Target, a HigA family addiction module antidote protein from Desulfobulbales: MGAMHNPPHPGEIIKEDVLEAEGISVTEASRQLGVSRVTLSRLLNGKSGISVDMALRLSQWLGTTPELWLRMQDSCDLWQAGKTKRPKVKPLQSRETTSSPS

Starting nanobody: QVQLQESGGGLVQPGGSLRLSCAASGRTFGSFMMSWFRQAPGKEREFVAVAFKHTGVIFYADSVQGRFTVSRDDAKNTVYLQMNSLKPEDTAVYYCAINLIGRGGRIDDYWGQGTQVTVSA

Predicted structure:
């Protein structure tokens, strides 16, 4: 079992553990990260995910690895996507090139 | 200035358990993000877990999910890594690290010296 149960969106963590905890406004954080205020606001409110570019910016800003943010995003995405049913997909079948009566 | 001291490493058989500690001194533990990393011989340092103070979120690497648990004792400025169902591939030097936003917006990484965990028959 690799997926987390209902993992938080990474934007929520940044909003609460960084911005709110340190009293940093969205405007100032966006300036320091070098992104538009709209881009950052969408992330903080869970309206967009963390891109590779944003993960790299956050890693420099907060002294983390960029992989931390990307893995959190993937966990959140997998949990949310798991709520939707999908057609069944069969495992890839091996094939023999010399004899394959099918 | 923050100093980190890991402890609790040792030799254990597969399936066994160890509890690592990371004691922080210096700044208050308050706004800190604290992480566990590990490095096996000949490998790059890999992420194990992170704990965020304000949200209370704890996030684990897939390889340890369900076997390792992070907890905090804020009165002692200490974070713990409870490692259960240990496997030989968990053998590594374990490091704790914190990242904090300093006065003036500067980010500082602080790392402990590491503690050796060896899992072998």
């Amino acid at each position: 079992m690799g997926a987390m149960h209902n993992p938080p969106h990474p934007g929520e963590i940044i909003k609460e553990d960084v911005l709110e905890a340190e009293g940093i406004s969205v405007t100032e954080a966006s300036r320091q990260l070098g992104v538009s205020r709209v881009t950052l606001s969408r992330l903080l409110n869970g309206k967009s995910g963390i891109s590779v570019d944003m993960a790299l910016r956050l890693s420099q800003w907060l002294g983390t690895t960029p992989e931390l943010w990307l893995r959190m995003q993937d966990s959140c995405d997998l949990w949310q996507a798991g709520k939707t049913k999908r057609p069944k997909v069969k495992p890839l079948q091996s094939r023999e090139t010399t004899s394959s009566p099918s | 200035q923050v100093q980190l001291q890991e402890s609790g490493g040792g030799l254990v058989q597969p399936g066994g358990s160890l509890r690592l500690s990371c004691a922080a001194s210096g700044r208050t533990f308050g706004s800190f993000m604290m992480s566990w990393f590990r490095q096996a011989p000949g490998k790059e340092r890999e992420f194990v877990a992170v704990a965020f103070k304000h949200t209370g979120v704890i996030f684990y690497a897939d390889s340890v999910q369900g076997r390792f648990t992070v907890s905090r004792d804020d009165a002692k400025n200490t974070v713990y890594l409870q490692m259960n169902s240990l496997k030989p591939e968990d053998t590594a030097v374990y490091y704790c690290a914190i990242n904090l936003i300093g006065r003036g917006g500067r980010i500082d990484d602080y790392w402990g010296q590491g503690t050796q965990v060896t899992v072998s028959a």

The site spanned the target's helical residues I13 to E22 and W61 to S75, the latter stretch broken by a loop at G63, T64 and T65. The nanobody's CDR2 lay against target I13, D17 and M72, while its CDR3 reached target E22, L62 and G63. Numbering is sequential along each chain and follows no antibody scheme. All structures and binding outcomes here were predicted, and none was measured.

By the model's reckoning, the D109L variant was a stronger binder than the starting design. The CDR3 aspartate had only grazed target G63, whereas leucine settled against it, although binder N99 lost its hydrogen bond to that glycine's backbone. A nonpolar side chain was probably easier to bury there than a carboxylate. This variant became the working design.

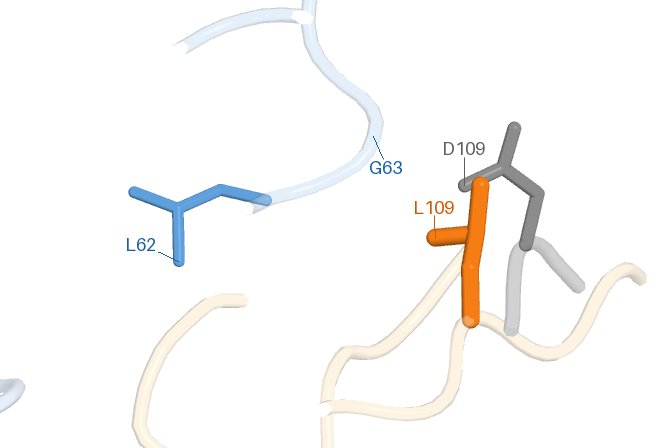
D109L beside target L62 and G63, with the old side chain gray, the new one orange and target residues blue. Only one of the repeated predictions is pictured each time, with dashes for its possible hydrogen bonds; the text goes by what most predictions agree on, which may be fewer bonds.

F52K/T55N vs. the working design in predicted binding: a large advantage to the working design. In CDR2, F52 had rested on target I13, D17, W69 and M72, and T55 had hydrogen-bonded to target D17. The variant could not be placed reliably. Lysine may have suited that mostly hydrophobic patch poorly, but the two effects could not be separated.

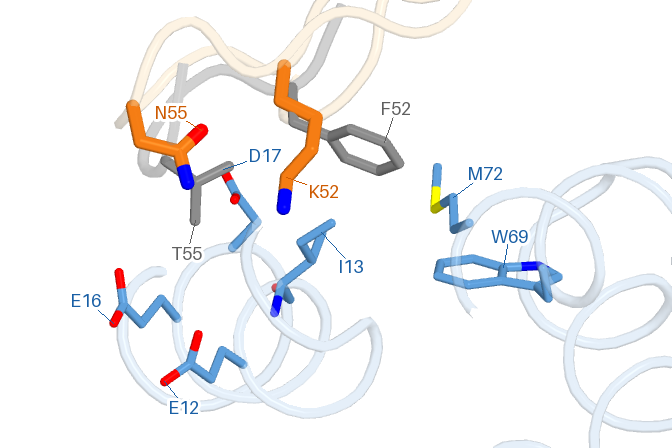
F52K/T55N laid onto the earlier design's pose, near target I13, D17, W69 and M72.

In this model, F29S/V50Y appeared to leave the nanobody better at binding the target. Position 29 in CDR1 made no lasting contact with either side chain. In CDR2, valine had reached only target L68, while tyrosine also met T64 and hydrogen-bonded to the backbone and side chain of T65. Binder F52 gained target L68, and binder F47, I107 and L109 shed contacts. Tyrosine seemed the likelier cause, though it was not isolated, and both replacements were carried forward.

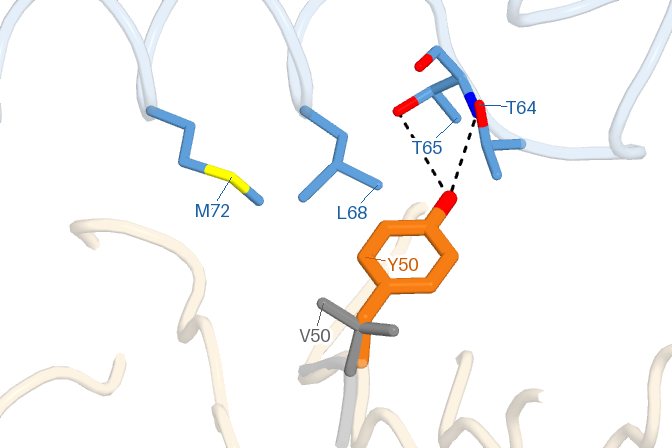
V50Y with target T64, T65, L68 and M72.

The model rated Y50L/N99S a far weaker binder than the working design. Leucine kept target L68 but gave up T64 and the hydrogen bonds to T65. In CDR3, serine lost the asparagine's bonds to the backbone of target L62 and G63. Removing polar anchors from both ends of the loop plausibly explained the drop.

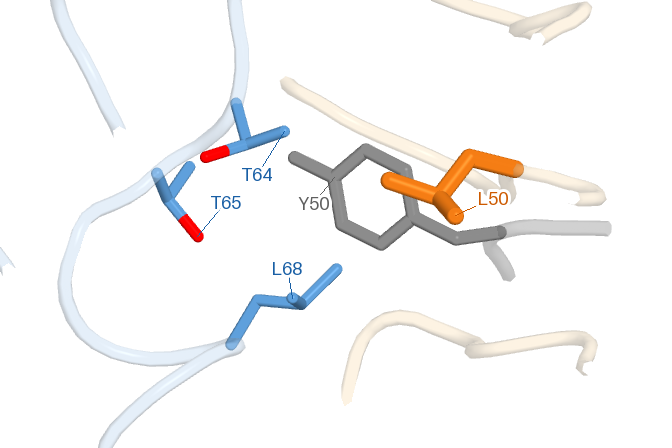
Y50L with target T64, T65 and L68.

Y50R against the working design: the predicted advantage lay heavily with the working design. No dependable bound arrangement emerged. A flexible, charged arginine presumably could not reproduce the tyrosine's fit against target T64 and L68 while also bonding to T65.

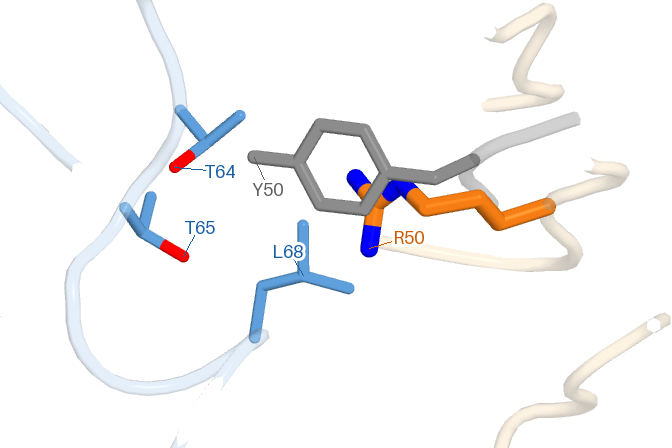
Y50R near target T64, T65 and L68.

I101V appeared to leave modelled binding no better or worse. This CDR3 isoleucine had touched target E22 and I24, and the shorter valine kept only E22, suggesting that I24 contributed little. The working design retained isoleucine.

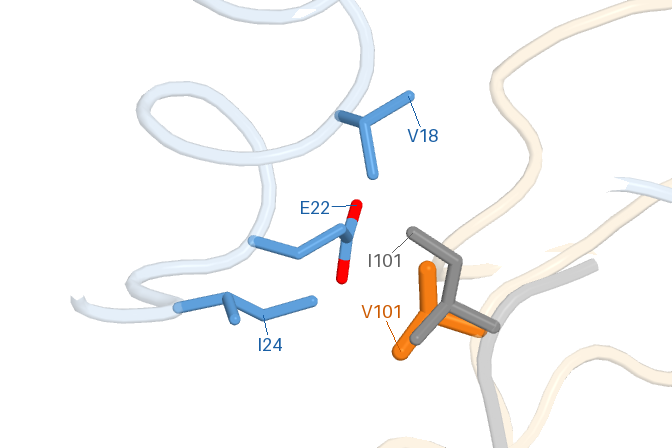
I101V with target V18, E22 and I24.

By the model's estimate, F59A was a weaker binder than the working design. The CDR2 phenylalanine had lain across target L68, R71 and M72, whereas alanine scarcely reached L68 and M72. A methyl group was probably too small to cover that surface.

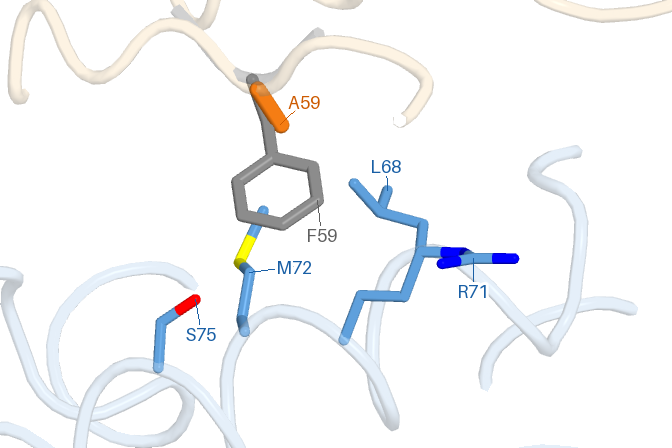
F59A facing target L68, R71, M72 and S75.

F52N vs. the working design in computed binding: a wide margin for the working design. The aromatic ring had nestled among target I13, D17, L68, W69 and M72, and with asparagine no trustworthy placement was found. Like the earlier lysine-containing variant, this pointed to a need for hydrophobic bulk.

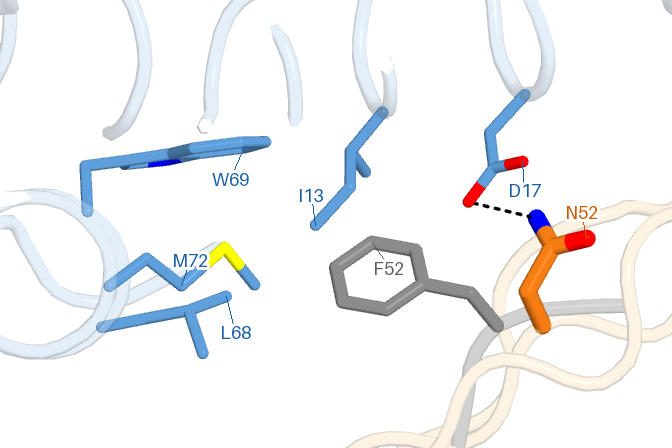
F52N among target I13, D17, L68, W69 and M72.

In this model, T55H/F59I appeared to make the nanobody much worse at binding. Histidine hydrogen-bonded to target E12, E16 and D17 but lost the backbone hydrogen bond that threonine had made with D17. Nearby, binder F52 and H54 lost contact with target D17 and A21, respectively. Isoleucine at 59 still met target L68, R71 and M72. The bulkier histidine may have unseated CDR2, although neither replacement could be blamed alone.

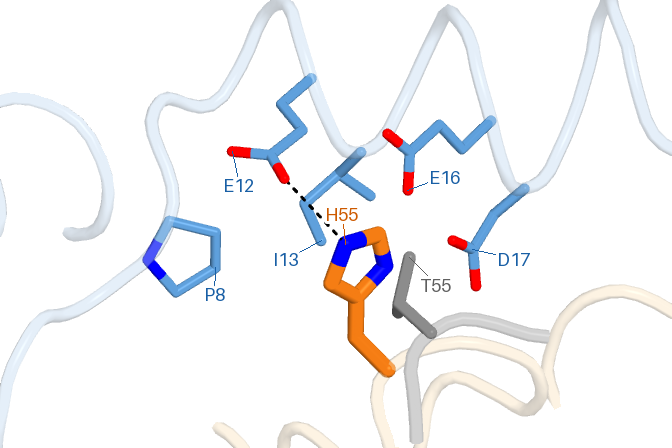
T55H with target P8, E12, I13, E16 and D17.

N99S alone was predicted to be a weaker binder than the working design. Serine, apparently too short, lost the hydrogen bonds to the backbone of target L62 and G63 and found no stable substitute. The drop was smaller than with Y50L/N99S, implying that Y50L had added a cost there.

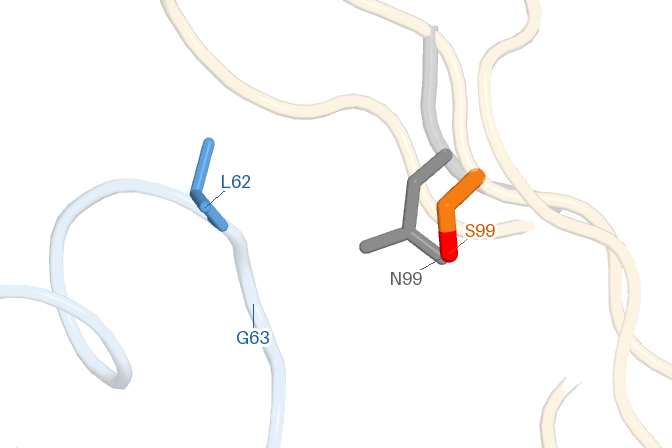
N99S beside target L62 and G63.

I107V vs. the working design in predicted binding: advantage to the variant. Both side chains at this CDR3 position leaned on target L62, so the contacts did not explain the gain. The replacement joined the working design.

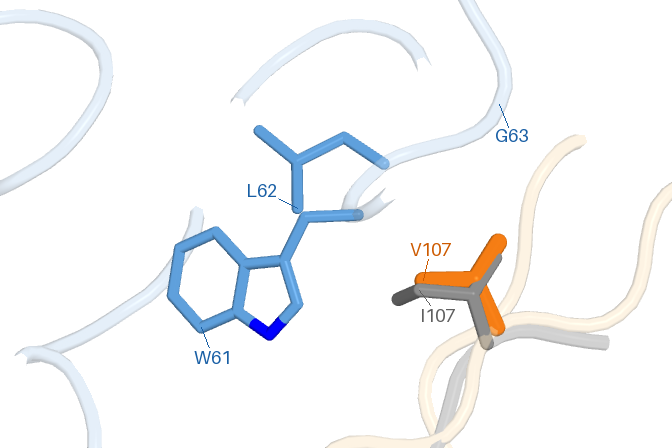
I107V with target W61, L62 and G63.

H54K appeared to make no real difference to modelled binding. Like histidine, lysine at this CDR2 position lay against target D17 and A21 and kept the backbone hydrogen bond to D17. That bond needs no particular side chain, which may explain the tolerance. Histidine stayed in the working design.

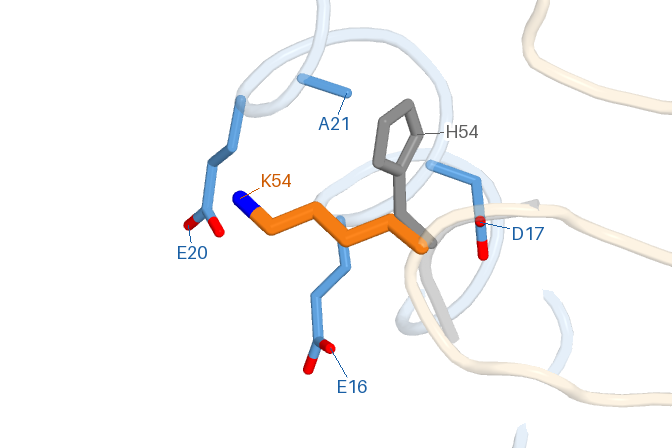
H54K near target E16, D17, E20 and A21.

By the model's reckoning, T55L was a weaker binder than the working design. Leucine preserved the backbone bond to target D17 and extended its reach to E12, but it had no hydroxyl for the side-chain bond to D17. Extra nonpolar contact seemed a poor trade in such acidic surroundings.

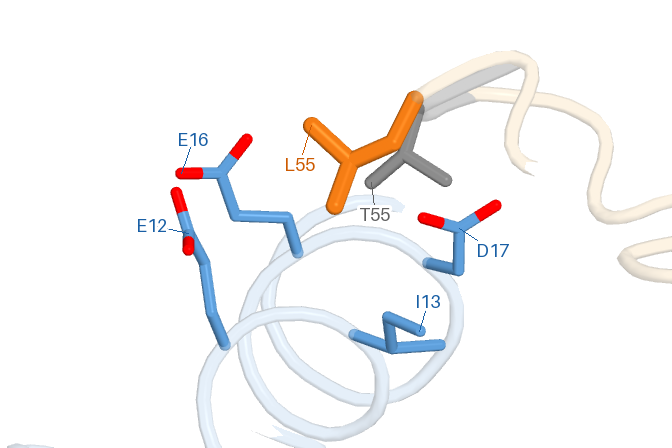
T55L with target E12, I13, E16 and D17.

F59Q/G105D against the working design: predicted binding favored the working design. Glutamine kept target L68 and M72 but lost M4 and R71. In CDR3, glycine had just brushed target Q32, while aspartate met I24 and came close to the similarly charged E28. Reduced coverage, charge repulsion or both could have been responsible.

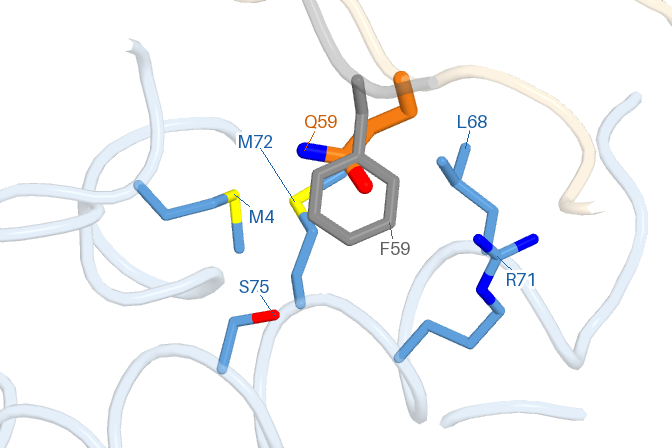
F59Q facing target M4, L68, R71 and M72.

In this model, F32G left the nanobody about as good at binding as before. The CDR1 ring had contacted target V18 and L62, whereas glycine only skimmed D17, A21 and E22. The binder shifted: its F52 and F59 lost target M72, and its Y50 lost the bond to the target T65 side chain. New contacts from binder F47, T55 and V57 may have compensated. The replacement was not kept.

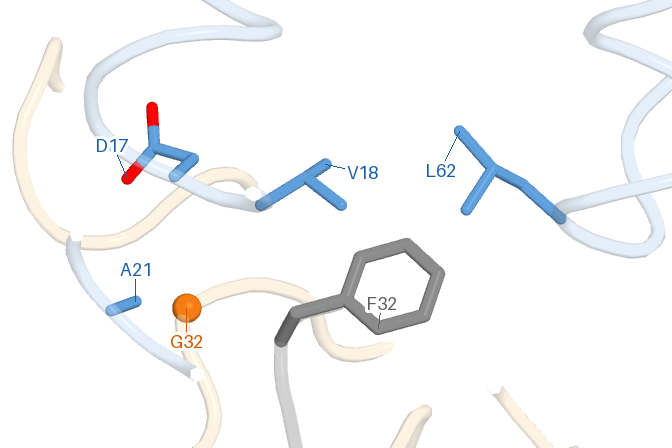
F32G with target D17, V18, A21 and L62.

The model judged V107A a weaker binder than the working design. Alanine still touched target L62 and added a backbone-to-backbone hydrogen bond with W61. However, binder Y50 lost its bond to the target T65 backbone, binder F59 lost target L68, and binder M33 moved from target T64 to L68. The small side chain may have let CDR3 settle closer at the expense of these other contacts.

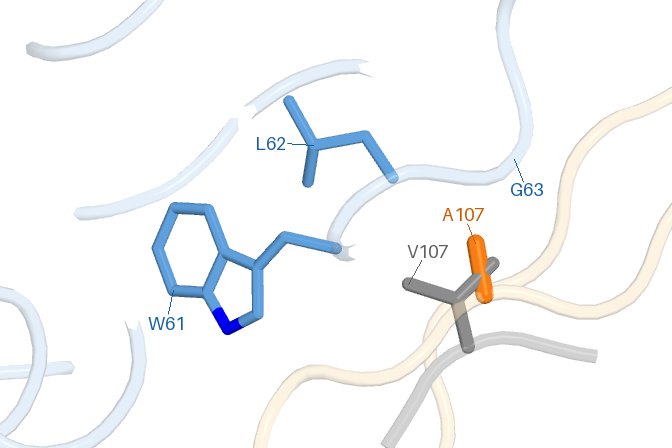
V107A beside target W61, L62 and G63.

I101K vs. the working design in predicted binding: a large advantage to the working design. Isoleucine had rested against target E22, while lysine hardly met it and formed no salt bridge despite the opposite charges. A branched nonpolar group seemed to fit better, though the contacts did not account for the size of the loss.

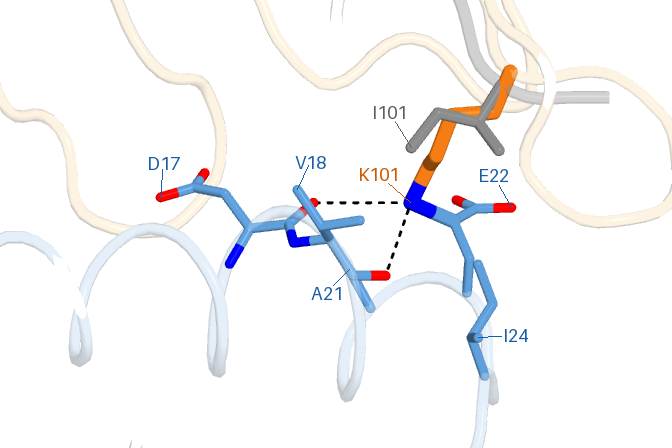
I101K near target V18, A21, E22 and I24.

The best design overall carried F29S/V50Y/I107V/D109L. It had a confidently modelled interface and was predicted to bind far better than the starting nanobody.

Final sequence: QVQLQESGGGLVQPGGSLRLSCAASGRTSGSFMMSWFRQAPGKEREFVAYAFKHTGVIFYADSVQGRFTVSRDDAKNTVYLQMNSLKPEDTAVYYCAINLIGRGGRVDLYWGQGTQVTVSA

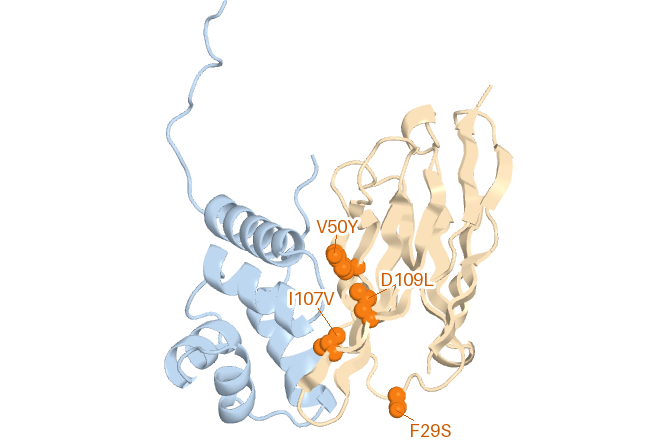
The final complex, with the target pale blue, the binder pale orange and the side chains that differ from the start as orange spheres.

For this target, the predictions favored a binder with an aromatic CDR2 flanked by well-placed hydrogen bonds. Binder F52 and F59 covered the largely hydrophobic surface around target I13, L68, W69 and M72, while binder Y50 combined ring contact on target T64 and L68 with bonds to T65. Target D17 was held by the backbone of binder residues 53 to 55 and the small hydroxyl side chain of T55. In CDR3, the preference was for asparagine at 99 to reach the target backbone at L62 and G63, isoleucine or valine at 101, valine over isoleucine or alanine at 107, and leucine over aspartate at 109.

Lysine at binder position 54 and glycine at 32 were tolerated, and serine at 29 was never assessed alone. The predictions argued against polar replacements at 52, positive charge at 50 or 101, trimming 59 or 107 to alanine, and giving up the side-chain hydrogen bonds at 55 or 99.